User: The target is the bacterial toxin RelE2: MLPIVWLASASRNLADIVGFIAQDNPAAARKLKTQIEASVLPTAEHPYVFRPGRVAGTRELVAHPNYIVVYRVTARAIEVLRVLHARQQYP

The starting antibody Fv, with heavy (HC) and light (LC) chains each numbered sequentially, is: VH: QITLKESGPTLVKPTQTLTLTCTFSGFSLDDVDIKLSWIRQPPGKALEWLASINNADNKNYNPSLKSRLTVTKDTSKNQVVLTMTNMDPVDTATYYCARFVIPFKSYWGQGTLVTVSS VL: DIQMTQSPSSLSTSVGDRVTITCRASQDIVTFLAWYQQKPGKAPKLLIYDASTLESGVASRFSGSGSGTDFTFTISSLQPEDVATYFCQQVFRYPFTFGQGTKLEIK

This is the structural model for those sequences.
């Protein structure tokens, strides 16, 4: 079972998303934050259960119909790299 | 290509109701991550935010003007409409429609000058 | 409401000079601040969002810094095309408020 580590980039992505929504609906923002944070928990036991990401060496999961989480698996951790809008182009 | 365009009357008499329409393309207001806002600028003065609306019909109004403002949307027409009642000469301004997205990037229409005079 | 106080109100300087404009929020807005350029008869153009992030296609001579209540906008080397009025905007809390603007001219 690998520890989950949120990189600064992903934490900033989530804070921006939550802050934007909280301006209009604080309750919905709190619910979405909890939903996204919970969505990564299965990766600790099942690192490769979700599909490959667009960048080699990464994986992505659908945390919400509008949001995806990009992570990578290292020898020591699940590293959460990005939280993106599902229609947002990346890398 | 994201575009926004404000349309409506350019001259309004005092006490009349102003109705402005923002017609947009290149995005949909179905996305929870988008707000469409109305912002005005009196000649030579600072910008003033008026109202915002999102996909879930959450509406926010400038408290100093709230009793005079209504914002609505028609997602099928890609339009957002601002109504402002009881216009006064001090409301003379350029009115802008702007799209705000995470992380608070903004995209602006060219604006429309509305003059309020007798 | 969060008051945005911008200084100076006007500035006249030379091509190649470094320009600094400041914006102070009456309350902590973390980094929820944008900087705009506006030329006469035009809509505001976003230069910087989230206090320090440069918008795509904006020249690298523009920069922003700060957090909390004190924010700085800098043009590292003024160019003739930079003659404009510059505004800050807080996007932390409704109503979103703007600084009064700084009119930048070349002498």
């Amino acid at each position: 079972m690998l520890p989950i580590v949120w990189l600064a980039s992903a934490s900033r992505n989530l804070a921006d998303i939550v802050g934007f929504i909280a301006q209009d609906n604080p309750a919905a923002a709190r619910k979405l934050k909890t939903q996204i944070e919970a969505s990564v928990l299965p990766t600790a036991e099942h690192p490769y259960v979700f599909r490959p990401g667009r960048v080699a060496g990464t994986r992505e999961l659908v945390a919400h119909p509008n949001y995806i989480v990009v992570y990578r698996v290292t020898a020591r951790a699940i590293e959460v790299l990005r939280v993106l809008h599902a229609r947002q182009q990346y890398p | 290509q994201i575009t926004l365009k404000e349309s409506g009357p350019t001259l309004v008499k005092p006490t009349q109701t102003l109705t402005l329409t923002c017609t947009f393309s290149g995005f949909s207001l179905d996305d929870v991550d988008i707000k469409l806002s109305w912002i005005r600028q009196p000649p030579g003065k600072a910008l003033e935010w008026l109202a915002s609306i999102n996909n879930a019909d959450n509406k926010n109004y400038n408290p100093s003007l709230k009793s005079r403002l209504t914002v609505t949307k028609d997602t099928s027409k890609n339009q957002v409409v601002l109504t402002m009642t009881n216009m006064d000469p001090v409301d003379t301004a350029t009115y802008y429609c702007a799209r705000f997205v995470i992380p608070f990037k903004s995209y602006w229409g060219q604006g429309t000058l509305v003059t309020v005079s007798s | 409401d969060i008051q945005m106080t911008q200084s100076p109100s006007s500035l006249s300087t030379s091509v190649g000079d470094r320009v600094t404009i400041t914006c102070r929020a009456s309350q902590d807005i973390v980094t929820f601040l944008a900087w705009y350029q506006q030329k006469p008869g035009k809509a505001p153009k976003l230069l910087i969002y989230d206090a320090s992030t440069l918008e795509s296609g904006v020249a690298s001579r523009f920069s922003g810094s700060g957090s909390g209540t004190d924010f700085t906008f800098t043009i590292s080397s003024l160019q003739p095309e930079d003659v404009a009025t510059y505004f800050c905007q807080q996007v932390f809390r409704y109503p979103f408020t703007f600084g009064q603007g700084t009119k930048l001219e070349i002498k």

Expert: All structures and binding effects discussed here are computed by a model rather than measured.

User: What does HC F104Y/LC Y94G do?

Expert: HC F104, in CDR-H3, rests against target F20 and Q23, while LC Y94, in CDR-L3, covers target Q23 and D24 and hydrogen-bonds to D24. Predicted binding is much weaker. The model cannot place this variant reliably, so no new contacts can be described.

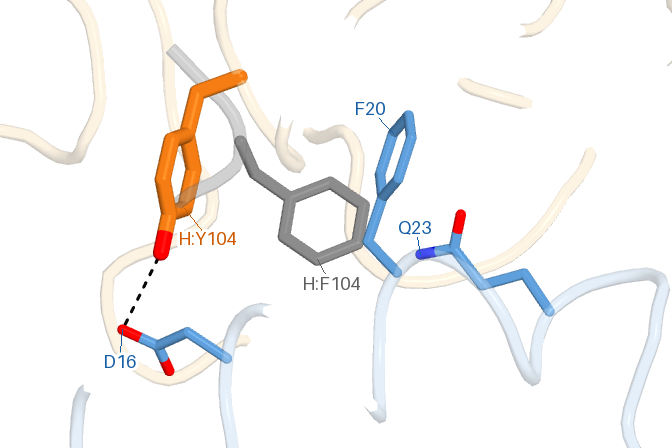
HC F104Y is shown near target D16, F20 and Q23, with the old side chain gray, the new one orange and target residues blue. These views use one predicted model apiece and draw its polar contacts as dashes; the text follows the consensus of the predictions, so the two can differ.

User: And LC Y94N alone?

Expert: This replaces the same tyrosine over target Q23 and D24. Predicted affinity decreases sharply, again without a reliable binding mode. Asparagine can hydrogen-bond, but probably lacks the ring's reach and packing surface.

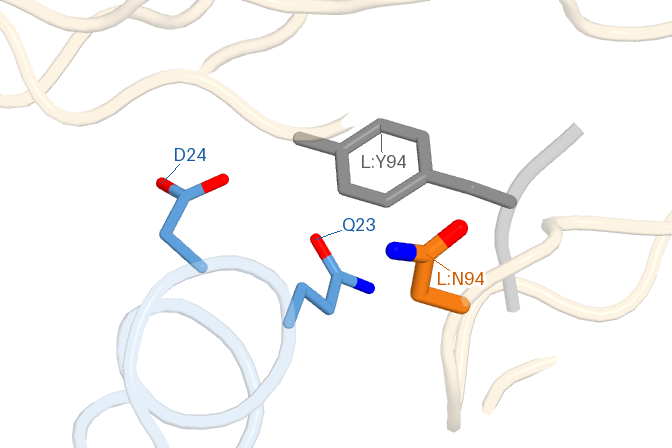
LC Y94N is shown beside target Q23 and D24.

User: What about HC F104G with LC T53Q/Y94R?

Expert: Both aromatics at target Q23 change, along with LC T53, which grazes target R12 from CDR-L2. The calculation strongly disfavors this variant, leaving the start as the incumbent. There is no dependable pose, though lost aromatic packing is a plausible cause.

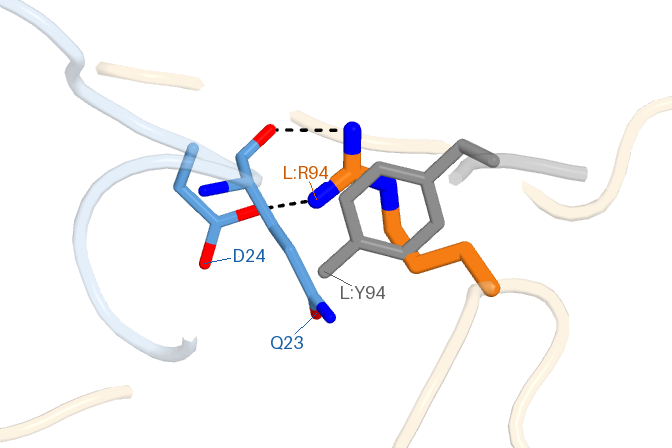
LC Y94R appears with target Q23 and D24.

User: How does HC F100Y/F104L fare?

Expert: In CDR-H3, F100 only brushes target F20, whereas F104 lies against target F20 and Q23. The modelled interface improves greatly, making this the incumbent. Both new residues keep the old contacts, which therefore explain little. Elsewhere, LC D50 no longer sits near target D16, perhaps easing repulsion, but neither mutation can be credited alone.

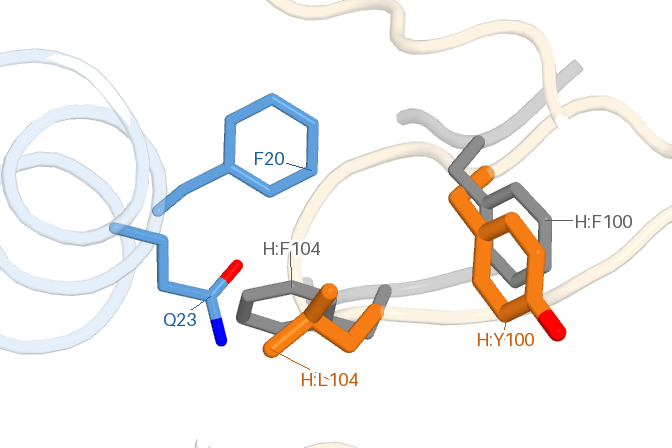
HC F100Y/F104L is drawn with target F20 and Q23.

User: What happens with LC V30R?

Expert: This CDR-L1 valine has no consistent target contact. Predicted affinity increases, and the mutation is carried forward. The arginine hydrogen-bonds to the backbone of target A15, and HC N54 gains a bond to target D24. A long, positive side chain probably reaches a surface that valine cannot, beside the target's acidic D16.

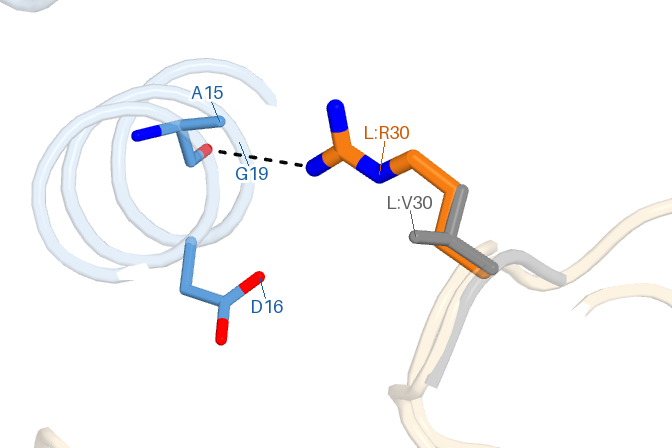
LC V30R is shown with target A15, D16 and G19, the old binder overlaid on the new pose.

User: And HC N60R/P103S with LC R30E?

Expert: HC N60, in CDR-H2, hydrogen-bonds to target D24, HC P103 touches target Q88, and LC R30 bonds to target A15. The modelled interface deteriorates badly. HC R60 bonds to the backbone of target D24, while the other two positions lose steady contact. Those losses probably contribute, and glutamate may suit the acidic neighborhood poorly.

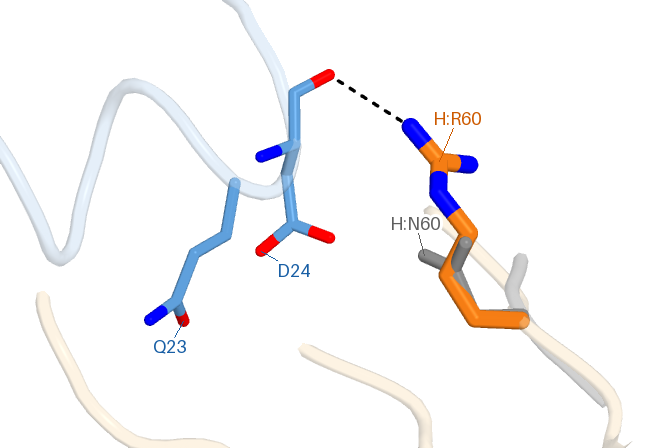
HC N60R appears beside target Q23 and D24.

User: What about HC D31A/P103Y with LC R93K?

Expert: HC D31, in CDR-H1, forms a salt bridge with target R87, HC P103 meets target Q88, and LC R93 skims target Q23. Predicted binding is stronger, so this becomes the incumbent. Alanine gives up the bridge and lysine remains peripheral, but HC Y103 hydrogen-bonds to target N13 and packs against I17 and Q88. That broader contact may outweigh the lost bridge, although it is not tested alone. The pose also shifts: in this design HC L104 lies against target H85, R87 and Q88, and LC R30 forms a salt bridge with target D16.

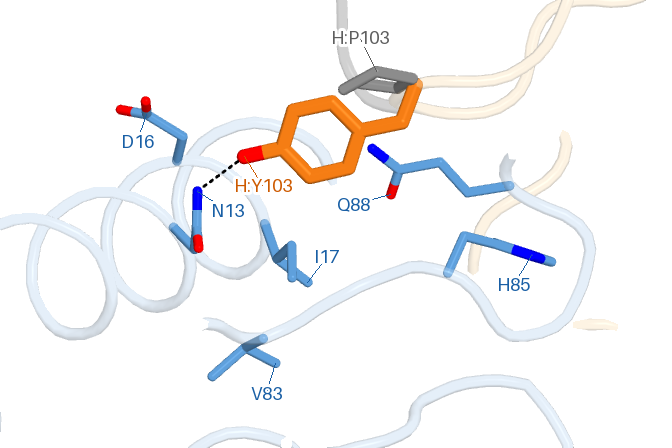
HC P103Y is shown among target N13, D16, I17, V83, H85 and Q88.

User: What does HC D33S do?

Expert: This CDR-H1 aspartate packs against target I21 and Y67 and hydrogen-bonds to Y67 and H85. Predicted affinity decreases steeply from the incumbent's. Serine makes only glancing contact with target F20, N66 and Y67, and is probably too short to bridge the two partners that the carboxylate holds.

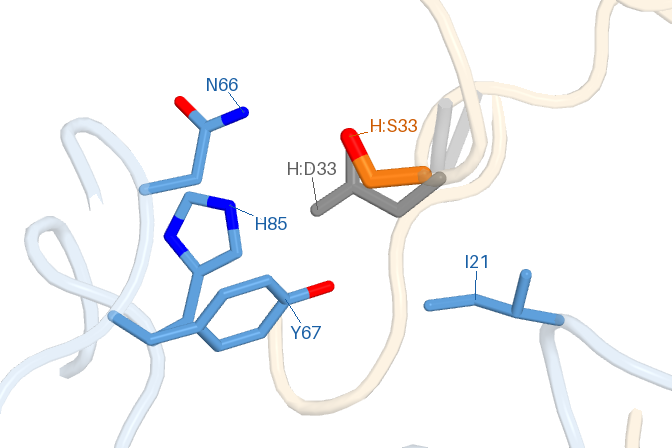
HC D33S is drawn with target I21, N66, Y67 and H85.

User: And HC D33E/Y103R with LC Y94F?

Expert: All three original side chains make hydrogen bonds: HC D33 to target Y67 and H85, HC Y103 to target N13, and LC Y94 to target D24. The variant underperforms the incumbent in silico. Glutamate keeps both bonds and adds one to target N66. Arginine trades target N13 and I17 for a salt bridge with D16, while phenylalanine keeps its packing but loses the bond to target D24. The losses may outweigh the gains, though their shares cannot be separated.

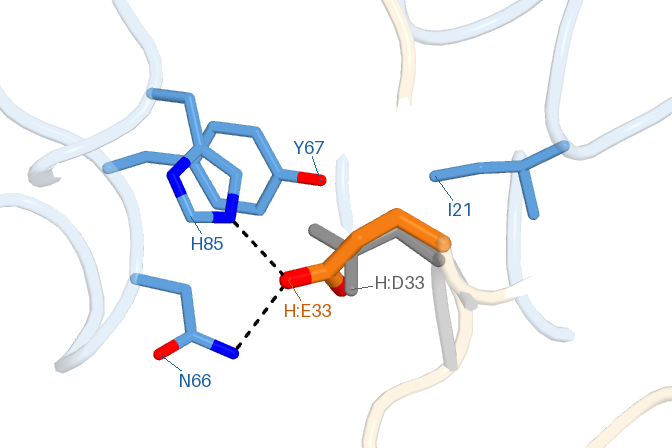
HC D33E appears with target I21, N66, Y67 and H85.

User: How about HC I102F with LC R30V/K93S?

Expert: HC I102, in CDR-H3, sits on the target helix at D16, I17 and F20. LC R30 pairs with target D16, and LC K93 hardly reaches target Q23. Predicted binding is far weaker. The pose moves, with phenylalanine meeting target I17, H85 and Q88, while serine stays marginal. Valine loses the salt bridge and LC D50 again approaches target D16, so poorer charge pairing may compound the altered packing.

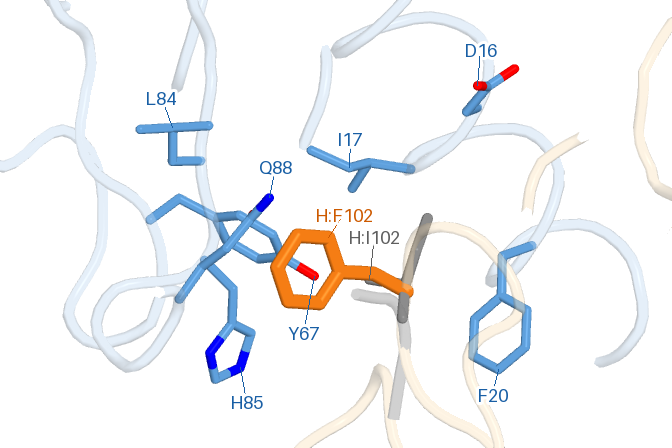
HC I102F is shown among target D16, I17, F20, Y67, L84, H85 and Q88.

User: What happens with HC K35I and LC F32H/F92S together?

Expert: HC K35, in CDR-H1, lies along target F20, bonds to its backbone and forms a salt bridge with target D24. LC F32 touches target D16, and LC F92 bonds through its backbone to target Q23. This variant is disfavored by the calculation. Both LC contacts survive, but isoleucine keeps only the packing on target F20, suggesting that the lysine's charged tip matters.

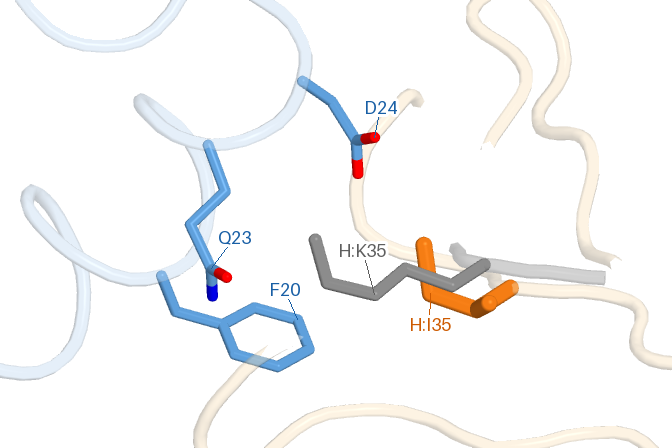
HC K35I is drawn beside target F20, Q23 and D24.

User: And HC V32I/I102F/Y103P?

Expert: HC V32 touches target I21, HC I102 covers target D16, I17 and F20, and HC Y103 engages target N13, I17 and Q88. The modelled interface deteriorates markedly. The first two positions keep their partners, whereas proline retains only target Q88, and HC V101 and L104 come away from target H85. Losing the tyrosine is a plausible cause, although the bulkier phenylalanine may also disturb the loop.

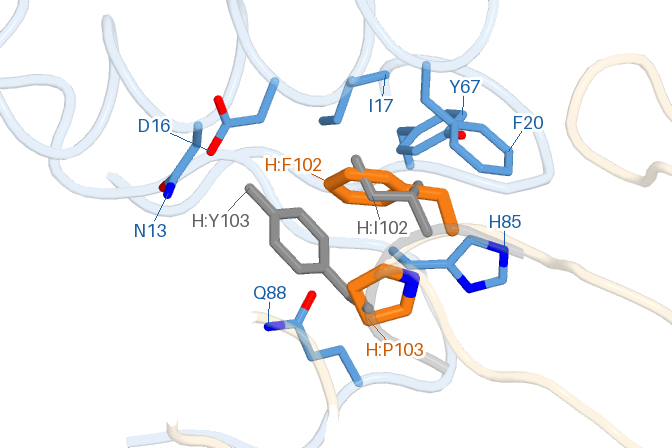
HC I102F/Y103P appears with target N13, D16, I17, F20, Y67, H85 and Q88.

User: What about HC L104F with LC R30H/Y49A?

Expert: HC L104 contacts target H85, R87 and Q88, LC R30 pairs with target D16, and the framework residue LC Y49 grazes target Q89. There is a large decrease in predicted affinity. Phenylalanine settles on target F20 and Q23 instead, and neither new LC residue holds a contact. The lost salt bridge and relocated packing probably both count.

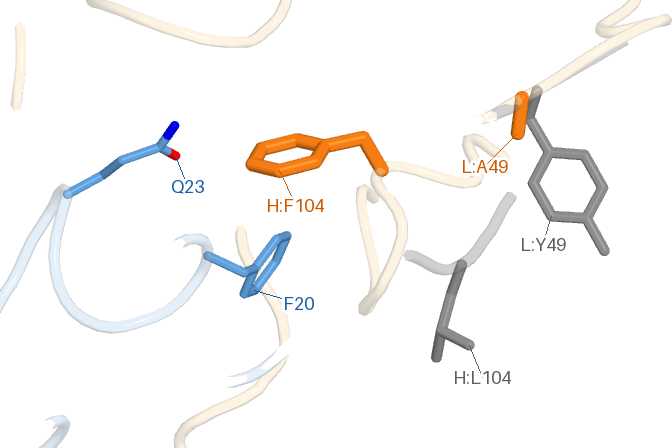
HC L104F/LC Y49A is shown with target F20 and Q23, the old binder overlaid on the new pose.

User: How does HC L104I with LC R30N/T53Y compare?

Expert: The same leucine near target H85 and arginine at target D16 are replaced, along with LC T53, which now brushes target Q89. In silico, the variant falls far short of the incumbent. In a shifted pose, tyrosine gains packing on target R12, but isoleucine only skims target F20 and asparagine has no stable partner. Leucine's shape may matter, though the simultaneous loss of arginine clouds that reading.

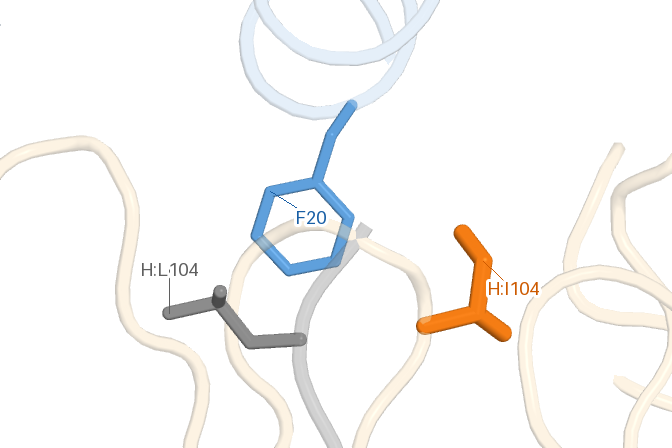
HC L104I is drawn with target F20, the old binder superimposed on the new pose.

User: And HC N58S with LC D28T/F32E?

Expert: HC N58, in CDR-H2, touches target D24 and bonds to its backbone. In CDR-L1, D28 has no lasting contact and F32 rests on target D16. Predicted binding is much weaker. Serine preserves the asparagine's contacts and threonine remains unengaged, but glutamate puts negative charge beside target D16, making repulsion the likeliest explanation.

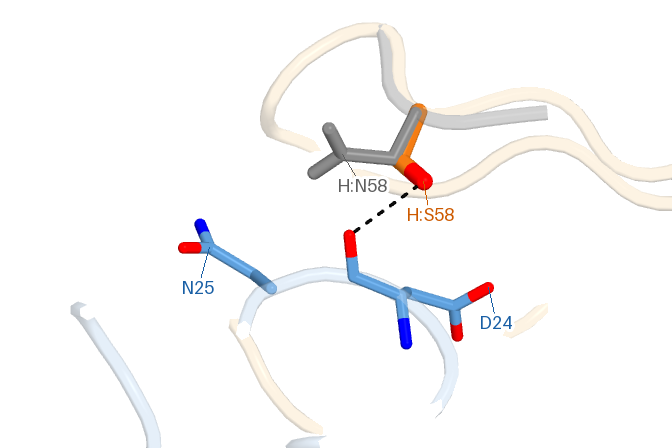
HC N58S appears beside target D24 and N25.

User: Which design ranks highest overall?

Expert: The incumbent carrying HC D31A/F100Y/P103Y/F104L and LC V30R/R93K does, with a confidently modelled interface and much stronger predicted binding than the start.

Its sequence is: VH: QITLKESGPTLVKPTQTLTLTCTFSGFSLDAVDIKLSWIRQPPGKALEWLASINNADNKNYNPSLKSRLTVTKDTSKNQVVLTMTNMDPVDTATYYCARYVIYLKSYWGQGTLVTVSS VL: DIQMTQSPSSLSTSVGDRVTITCRASQDIRTFLAWYQQKPGKAPKLLIYDASTLESGVASRFSGSGSGTDFTFTISSLQPEDVATYFCQQVFKYPFTFGQGTKLEIK

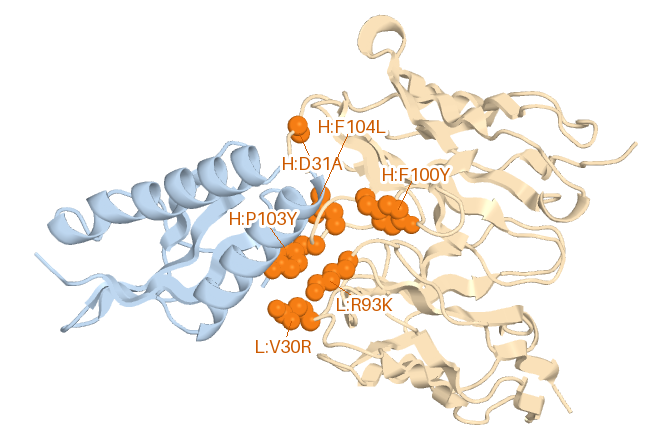
The whole final complex shows the target in pale blue and the binder in pale orange, with side chains that differ from the start as orange spheres.

User: What does this target want from a binder?

Expert: The predictions favor hydrophobic packing along the target helix at I17, F20 and I21, flanked by positive partners for its D16 and D24. Single mutations give the clearest support for three choices: a carboxylate at HC 33 for target Y67 and H85, tyrosine at LC 94 over target Q23 and D24, and arginine at LC 30 near target D16.

Combined mutations suggest, less firmly, keeping HC K35 for target D24, HC I102 on the helix, HC Y103 for target N13 and I17, and HC L104 against target H85, R87 and Q88. The salt bridge to target R87 appears dispensable. The calculation disfavors variants that shorten HC D33 or LC Y94, put phenylalanine at HC 102 or an aromatic ring at HC 104, or bring acidic side chains close to target D16.